# Mapping an Antibody Interface on 2-Phospho-L-Lactate Transferase

## The covered surface

The antibody Fv covers a mostly helical face of 2-phospho-L-lactate transferase, a bacterial enzyme. The surface is mixed: acidic, basic and small nonpolar side chains lie close together, with exposed loop backbone between them. Structures and binding changes alike are computed with a predictive model; nothing here is measured in the laboratory.

Target sequence: MLGMRLVGLENARASEAVLTALDEADGVIFCPSNPFVSIGPILALPGVRERVAQTPTIAISPIIGGRALKGPAAKMMAEQGLEVSALGVAQHYAGLVDGFVLDEADVRLEEAVRALGMASLVTDSVMHNAADRKRLATEILSFMKTQWA

Starting antibody, the first incumbent: VH: DVQLQESGPSLVKPSQTLSLTCSVTGDSIRRGYWSWIRKFPGNRLEYMGYVSNSRTNNYNPSLKSRISITRDTSKNQYYLDLNSVTTEDTATYYCANLGRDYWGQGTLVTVSA VL: DIVLTQSPATLSVTPGNSVSLSCRASQSIITALHWYQQKSHESPRLLIKAASQRLSGIPSRFSGSGSGTDFTLSINSVETEDFGMYFCQQALETPYTFGGGTKLEIK

Structure prediction before any mutation:
């Protein structure tokens, strides 16, 4: 399961060589996946975290209005003593992730994300259908180009 | 090693504009949030505001009509202008990037006739 | 503005003993609370971010706890180098604000 998307890898042939893909990528997008069971294991692979740190990276919050969109992320955060909110996810990613996408329901957290040193994008991040996914992807790619191109 | 260094006058007369420069070495100011913070006599700290690459400035409302924070990425510097100062603006001024825990050493500015 | 109230204003302690410093916010700041140390003639130094996350290079005798409105900085077995001012700072909303500080001094 891959909880992140790599941007600018149109020439990549092998799907196994994550390190090669990261070295060639213009950017990394963390999907709104569980930070612990989806993103965390990928980052734990040797050499991955270091390369993500060297590449413009934006994460989409998997927590909206204090609730996980799906899966056990909120429960896992509570069990680890972490703040169960988009802010808690941003705090978890601080130091690695360069930008953070907040849903409009969490607009009040925008300055707190900025205080962590991350660029912030507030938008409708709930994806009900293919049109929503395309819109969100377009907004994120445009934002990344503006911030890091 | 990242270094932030404040520079500017140590004495400013009332009603004048206080102007300070923060020179940054070891990191680029093109990204992130670059702040001014001041410490009054008596150890009270006040966040003044920040500047970022989005040209979005966020200023303390108590200062909003008097403060301007700008930057020059070609010089890797950012600036504080505080208009119409009074003796109550006497403080040690720090430039800082709170998200990355960067602080300058601070510069004392005295406002006195 | 969110007001942070630190107590006590001064805390006298014999090296080797443990202390707790309090910071209370006028409204919930979730976990957007940072602890700084400032010694005489130095810039503030971040010790704890996000209420409980100790920065690299900070001795393990420092720990932070709390969420919402009540926060605590604990120092186990205070050392002579720990004396100075301690400030909490909220980073939930602008203007960010600081507490009035706790002076940690030798008893």

Residues are numbered sequentially along each chain, not by an antibody scheme; H: and L: mark the binder's heavy and light chains. In the starting model, H:Arg31 rests on target Trp148, while H:Tyr33 lies against target Arg114, Gly117 and Met118. H:Tyr50 and H:Asn58 hydrogen-bond to target Glu111. The light chain reaches target Glu83, Leu87 and Gln91 through its first loop, and target Glu111, Ala112 and Ala115 through its third. Each variant below is built on the incumbent and replaces it only if the prediction improves.

## Position H:33 and the third light-chain loop

The first variant combines tryptophan in place of H:Tyr33, glutamine in place of L:Ile30 and asparagine in place of L:Tyr96. The modelled interface deteriorates, and the incumbent stays. The antibody adopts a different pose: H:Trp33 now meets target Asp26, Pro56, Trp148 and Ala149, and neither light-chain replacement keeps a lasting contact. Tryptophan's extra bulk may fit poorly where tyrosine sat, though the three mutations cannot be separated.

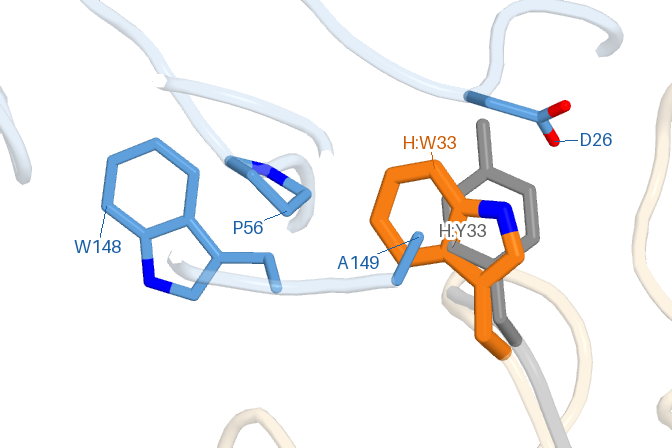
Tryptophan in place of H:Tyr33, with the old side chain gray, the new one orange and target Asp26, Pro56, Trp148 and Ala149 blue. These views use one predicted model apiece and draw its polar contacts as dashes; the text counts only contacts that most of the models share.

The next variant carries glycine in place of L:Ala91, glutamate in place of L:Leu92 and valine in place of L:Tyr96. The predicted effect is strongly negative; the model settles on no reliable pose. L:Tyr96 had hydrogen-bonded to the backbone of target Glu111 and rested on target Ala115. Valine cannot form a side-chain hydrogen bond, which may contribute to the loss.

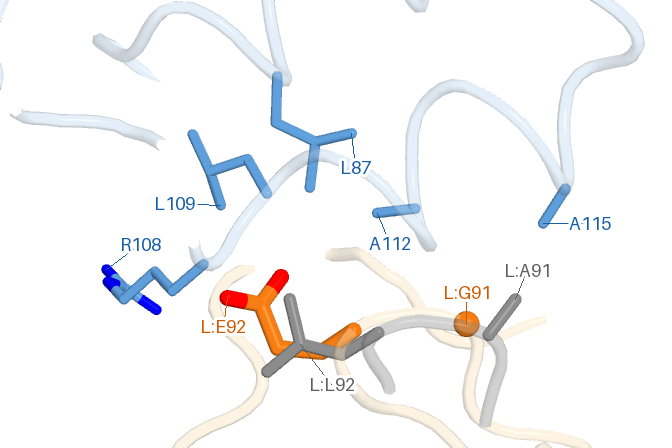
Glutamate in place of L:Leu92 and glycine in place of L:Ala91, near target Leu87, Arg108, Leu109, Ala112 and Ala115.

Tyrosine in place of H:Asn58, isoleucine in place of L:Ala91 and tryptophan in place of L:Leu92 come together next. The modelled interface deteriorates sharply, again without a dependable pose. H:Asn58 had bonded to target Glu111, and L:Leu92 to target Ala112, backbone to backbone. Tryptophan is much larger than leucine, so crowding beside that backbone contact is one possible cause.

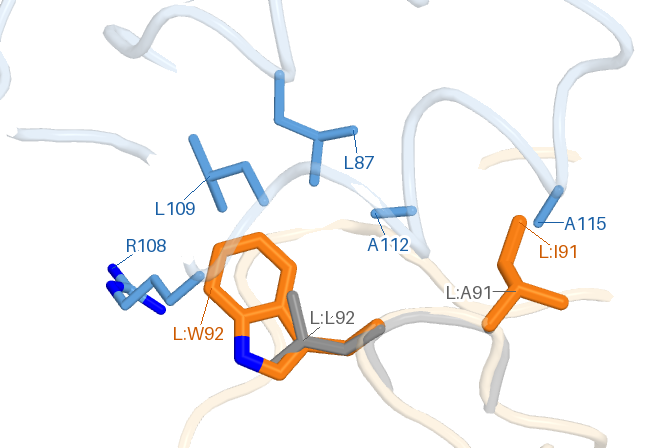
Tryptophan in place of L:Leu92 and isoleucine in place of L:Ala91, near target Leu87, Arg108, Leu109, Ala112 and Ala115.

## Position H:31 and its neighbours

Glycine in place of H:Arg31, leucine in place of L:Gln53 and tryptophan in place of L:Leu92 form another variant. Its predicted effect is strongly negative, and no trustworthy pose emerges. H:Arg31 had rested on target Trp148, whereas L:Gln53 made only slight contact with target Gln91. Glycine has no side chain to cover the tryptophan, a likely but unisolated part of the loss.

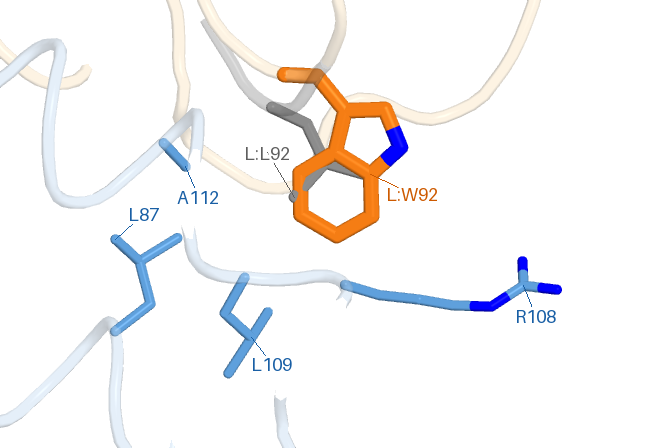
Tryptophan in place of L:Leu92, near target Leu87, Arg108, Leu109 and Ala112.

With histidine in place of H:Arg31, arginine in place of H:Tyr50 and arginine in place of L:Tyr96, the modelled interface deteriorates, though less severely. The pose differs. H:His31 bonds to the backbone of target Leu22 and lies on target Asp23, Gln54 and Thr55; L:Arg96 bonds to the backbone of target Lys145 and Ala149. H:Tyr50 had bonded to both target Glu111 and Arg114, but H:Arg50 only grazes target Ala149. Repulsion between like charges may keep it from target Arg114.

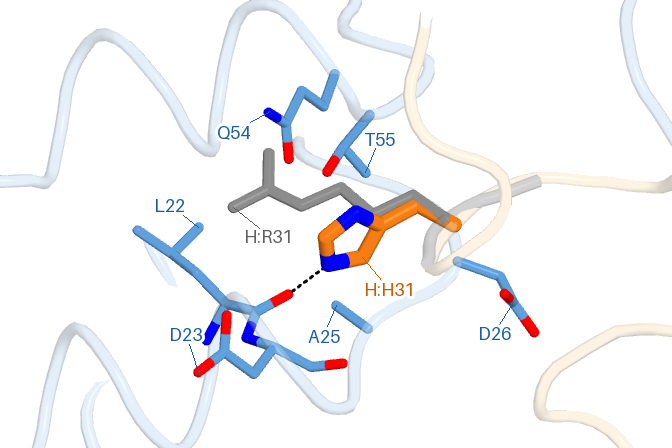
Histidine in place of H:Arg31, near target Leu22, Asp23, Ala25, Asp26, Gln54 and Thr55.

Glutamine in place of H:Arg31, tryptophan in place of H:Tyr33 and valine in place of L:Ala91 follow. The predicted effect is strongly negative, with no reliable pose to inspect. The old contacts at stake are those of H:Arg31 with target Trp148 and of H:Tyr33 with target Arg114, Gly117 and Met118. Tryptophan's size is again a plausible problem at H:33, but the other mutations may contribute.

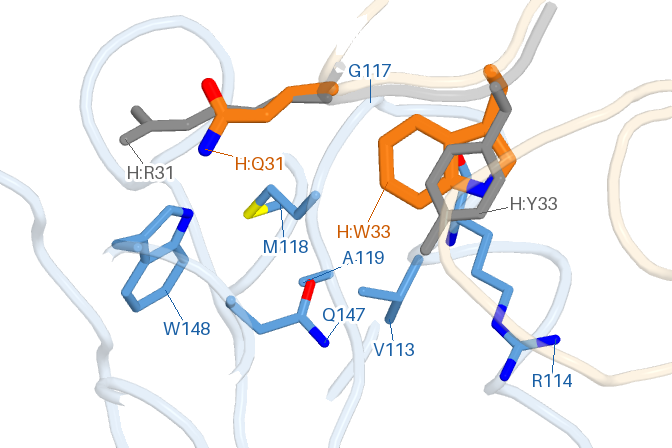
Tryptophan in place of H:Tyr33 and glutamine in place of H:Arg31, near target Val113, Arg114, Gly117, Met118, Ala119, Gln147 and Trp148.

## The third heavy-chain loop and the light-chain edge

Tyrosine in place of H:Thr56, glutamate in place of H:Gly99 and serine in place of L:Thr31 make up the next variant. The modelled interface deteriorates sharply and loses its defined pose. H:Gly99 had lightly touched target Ala115, Leu116 and Gly117, and H:Thr56 target Arg114. L:Thr31 had contacted target Glu83 and Gln91. Any side chain at H:99 takes up room that glycine leaves free, so crowding is a reasonable suspicion.

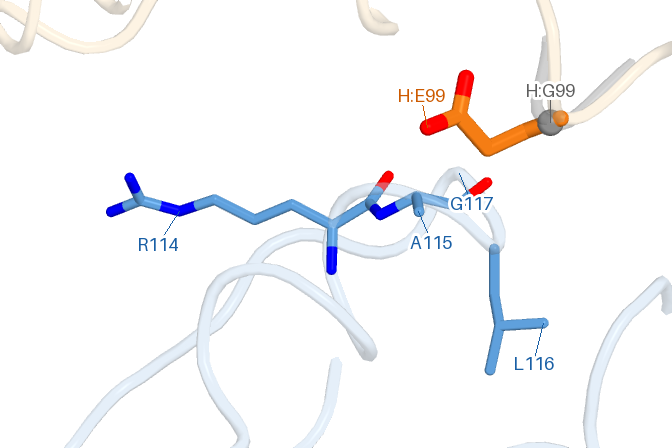
Glutamate in place of H:Gly99, near target Arg114, Ala115, Leu116 and Gly117.

Asparagine in place of H:Gly99, leucine in place of L:Thr31 and serine in place of L:Ala50 also have a strongly negative predicted effect, with no convincing pose. L:Thr31 had bonded to target Gln91 through both its side chain and its backbone, and L:Ala50 had rested on the same residue. Leucine cannot supply the side-chain hydrogen bond, which may matter here.

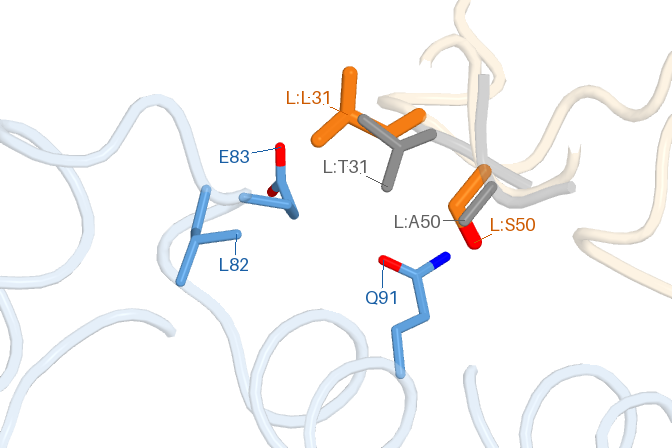
Leucine in place of L:Thr31 and serine in place of L:Ala50, near target Leu82, Glu83 and Gln91.

Glutamate in place of H:Ser54 is paired with lysine in place of L:Ala91. The modelled interface improves, and this variant becomes the incumbent. H:Ser54 had no lasting target contact; H:Glu54 forms a salt bridge with target Arg114, as opposite charges allow. L:Lys91 rests on target Ala115, as does H:Leu98. H:Tyr50 loses its hydrogen bond to target Arg114. The two mutations' shares of the gain are unknown.

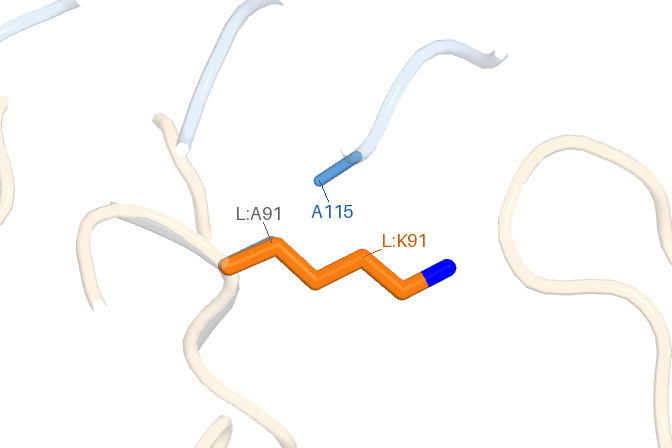
Lysine in place of L:Ala91, near target Ala115.

## The second heavy-chain loop and its surroundings

On this new incumbent, methionine replaces H:Arg31 and histidine replaces H:Asn53. The predicted effect is strongly negative. The pose shifts, yet H:Met31 touches target Gln147 and Trp148, and H:His53 gains a hydrogen bond to target Gln147. Lost are the bond from H:Arg31 to the backbone of target Trp148 and that from H:Tyr33 to the backbone of target Met118. Methionine lacks arginine's charge and hydrogen-bonding ability, but the contacts alone do not account for so large a drop.

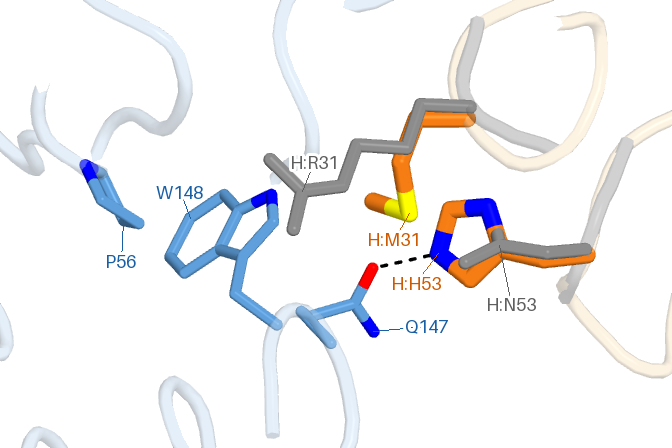
Methionine in place of H:Arg31 and histidine in place of H:Asn53, near target Pro56, Gln147 and Trp148.

Arginine in place of H:Tyr33, isoleucine in place of H:Asn58 and histidine in place of L:Ile30 are tested together. The modelled interface deteriorates sharply, with no dependable pose. H:Tyr33 had lain against target Arg114, where a second arginine would bring like charges together; this may explain part of the loss. H:Asn58's bond to target Glu111 and L:Ile30's contacts with target Glu83 and Leu87 were also at risk.

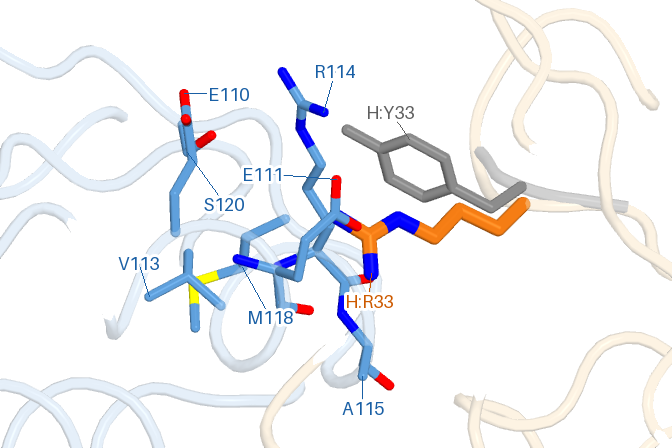
Arginine in place of H:Tyr33, near target Glu110, Glu111, Val113, Arg114, Ala115, Met118 and Ser120.

Lysine in place of H:Asn53, valine in place of L:Leu92 and glutamate in place of L:Tyr96 give another strongly negative predicted effect and no reliable pose. L:Tyr96 had bonded to target Glu111, both side chain and backbone, and rested on target Ala115. Glutamate would place a negative charge near that acidic residue, a plausible source of repulsion.

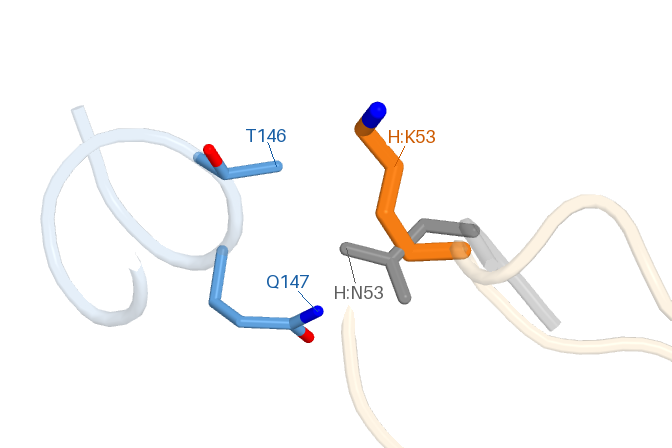
Lysine in place of H:Asn53, near target Thr146 and Gln147.

Glutamine in place of H:Ser52, leucine in place of L:Ile30 and valine in place of L:Thr94 come next. The modelled interface improves, making this the incumbent. H:Gln52 gains a hydrogen bond to target Gln147, a natural match of polar side chains. L:Leu30 keeps the contacts with target Glu83 and Leu87, and L:Val94 lies more firmly on target Glu111. H:Tyr50 regains target Arg114, while H:Glu54 loses its salt bridge there. No single mutation can claim the gain.

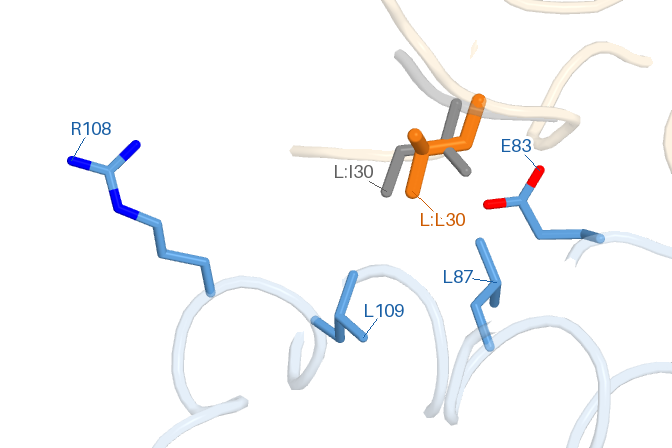
Leucine in place of L:Ile30, near target Glu83, Leu87, Arg108 and Leu109.

## The centre of the interface

Leucine in place of H:Gly99, glutamate in place of L:Leu92 and phenylalanine in place of L:Tyr96 are introduced into that incumbent. The predicted effect is strongly negative, and the pose is unresolved. L:Tyr96 had bonded to target Glu111 and rested on target Ala115. Phenylalanine keeps the aromatic ring but lacks the hydroxyl, so lost hydrogen bonding may contribute.

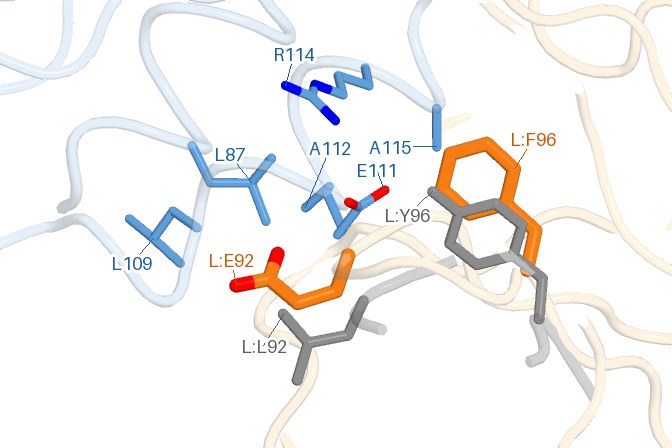
Glutamate in place of L:Leu92 and phenylalanine in place of L:Tyr96, near target Leu87, Leu109, Glu111, Ala112, Arg114 and Ala115.

Phenylalanine in place of H:Tyr33, methionine in place of L:Gln53 and valine in place of L:Leu92 follow. The modelled interface deteriorates sharply, leaving no trustworthy pose. H:Tyr33 had bonded to the backbone of target Met118. Phenylalanine cannot do so, which may be one cause among the three mutations.

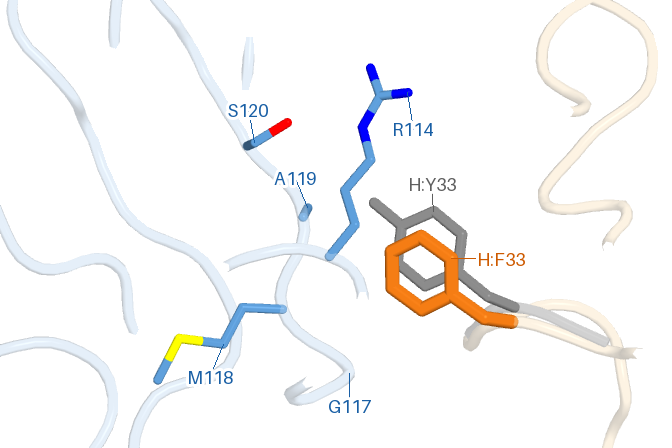
Phenylalanine in place of H:Tyr33, near target Arg114, Gly117, Met118, Ala119 and Ser120.

Glutamine in place of H:Tyr33, threonine in place of L:Val94 and glutamine in place of L:Tyr96 form the next variant. The predicted effect is positive, and it becomes the incumbent. The pose shifts. H:Gln33 bonds to the backbone of target Arg114 and Met118, and L:Gln96 to that of target Ala115. H:Arg31 gains bonds to the backbone of target Ala53 and Thr55, while H:Tyr50 gives up target Glu111 and Arg114. Glutamine's polar side chain probably suits this exposed backbone, though the mutations act together.

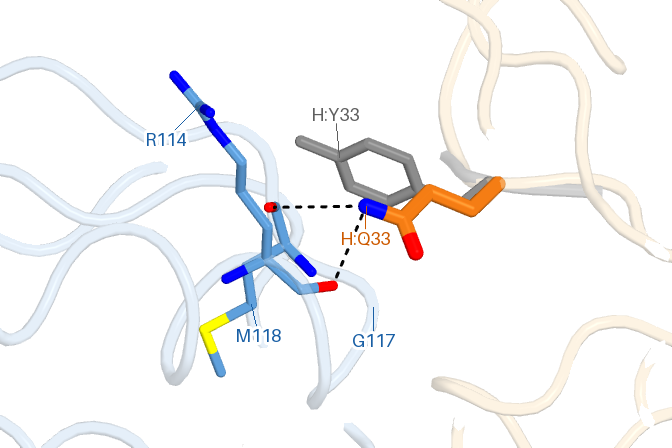
Glutamine in place of H:Tyr33, near target Arg114, Gly117 and Met118.

Phenylalanine in place of H:Gly32, isoleucine in place of H:Leu98 and valine in place of L:Ile29 leave the modelled interface essentially unchanged, so the incumbent stays. H:Phe32 only skims target Asp98, and L:Val29 makes no lasting contact. H:Arg31 gains contacts with target Gln54, Thr55 and Trp148, but H:Gln33 loses the backbone of target Met118 and H:Gln52 loses target Gln147. These gains and losses may roughly cancel.

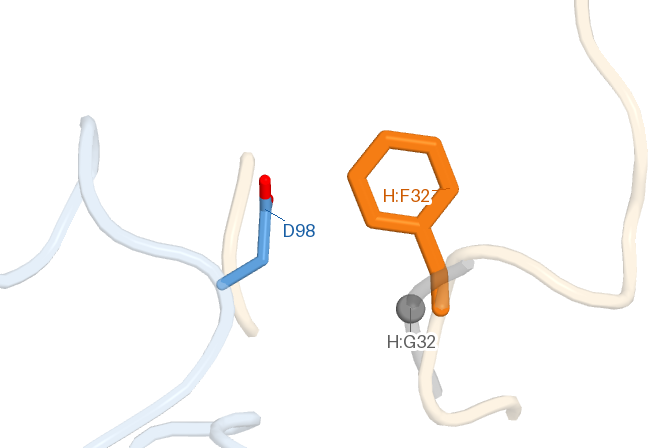
Phenylalanine in place of H:Gly32, near target Asp98.

## The selected design

The best design is therefore the variant with glutamine at H:33 and L:96. Against the starting antibody, its predicted improvement is large, and its modelled interface is confident.

Selected antibody: VH: DVQLQESGPSLVKPSQTLSLTCSVTGDSIRRGQWSWIRKFPGNRLEYMGYVQNERTNNYNPSLKSRISITRDTSKNQYYLDLNSVTTEDTATYYCANLGRDYWGQGTLVTVSA VL: DIVLTQSPATLSVTPGNSVSLSCRASQSILTALHWYQQKSHESPRLLIKAASQRLSGIPSRFSGSGSGTDFTLSINSVETEDFGMYFCQQKLETPQTFGGGTKLEIK

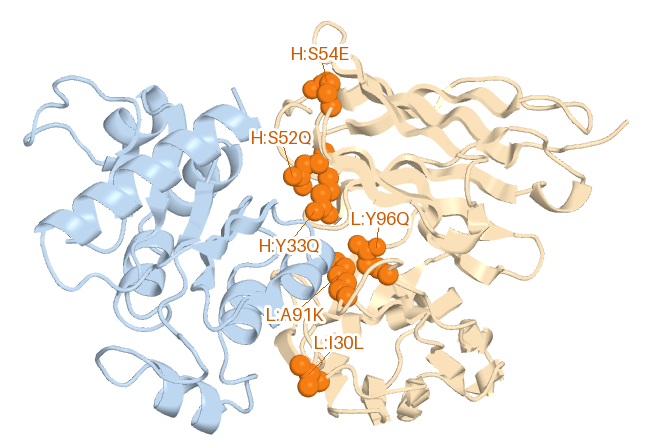
The whole complex, with the target pale blue, the binder pale orange and the side chains that differ from the start shown as orange spheres.

## What this target wants from a binder

The predictions favor a polar network over a greasy core. At H:33 and L:96, they favor glutamine, an uncharged side chain that can hydrogen-bond to target backbone. Tryptophan, phenylalanine and arginine fare badly at H:33, as do asparagine, valine, arginine, glutamate and phenylalanine at L:96, though always in company.

Arginine is favored at H:31, where the selected model pairs it with target Asp98 and the backbone of Ala53 and Thr55; all four replacements come with losses. H:Arg100 also pairs with Asp98. Glutamine at H:52 and the original asparagine at H:53 both reach target Gln147. Glutamate at H:54 arrives with a gain, but its salt bridge does not persist.

In the light chain, leucine at L:30 suits the edge by target Glu83, threonine at L:31 bonds to target Gln91, and lysine at L:91 lies along target Ala115 and Leu116. Glycine, isoleucine and valine at L:91 appear only in losing combinations.

The safest course is to leave H:Gly99 and L:Leu92 alone: every variant that changes either is predicted to be far worse, although none isolates the position. Also best avoided are added positive charge beside target Arg114, added negative charge beside target Glu111, and nonpolar replacements where a side chain must hydrogen-bond.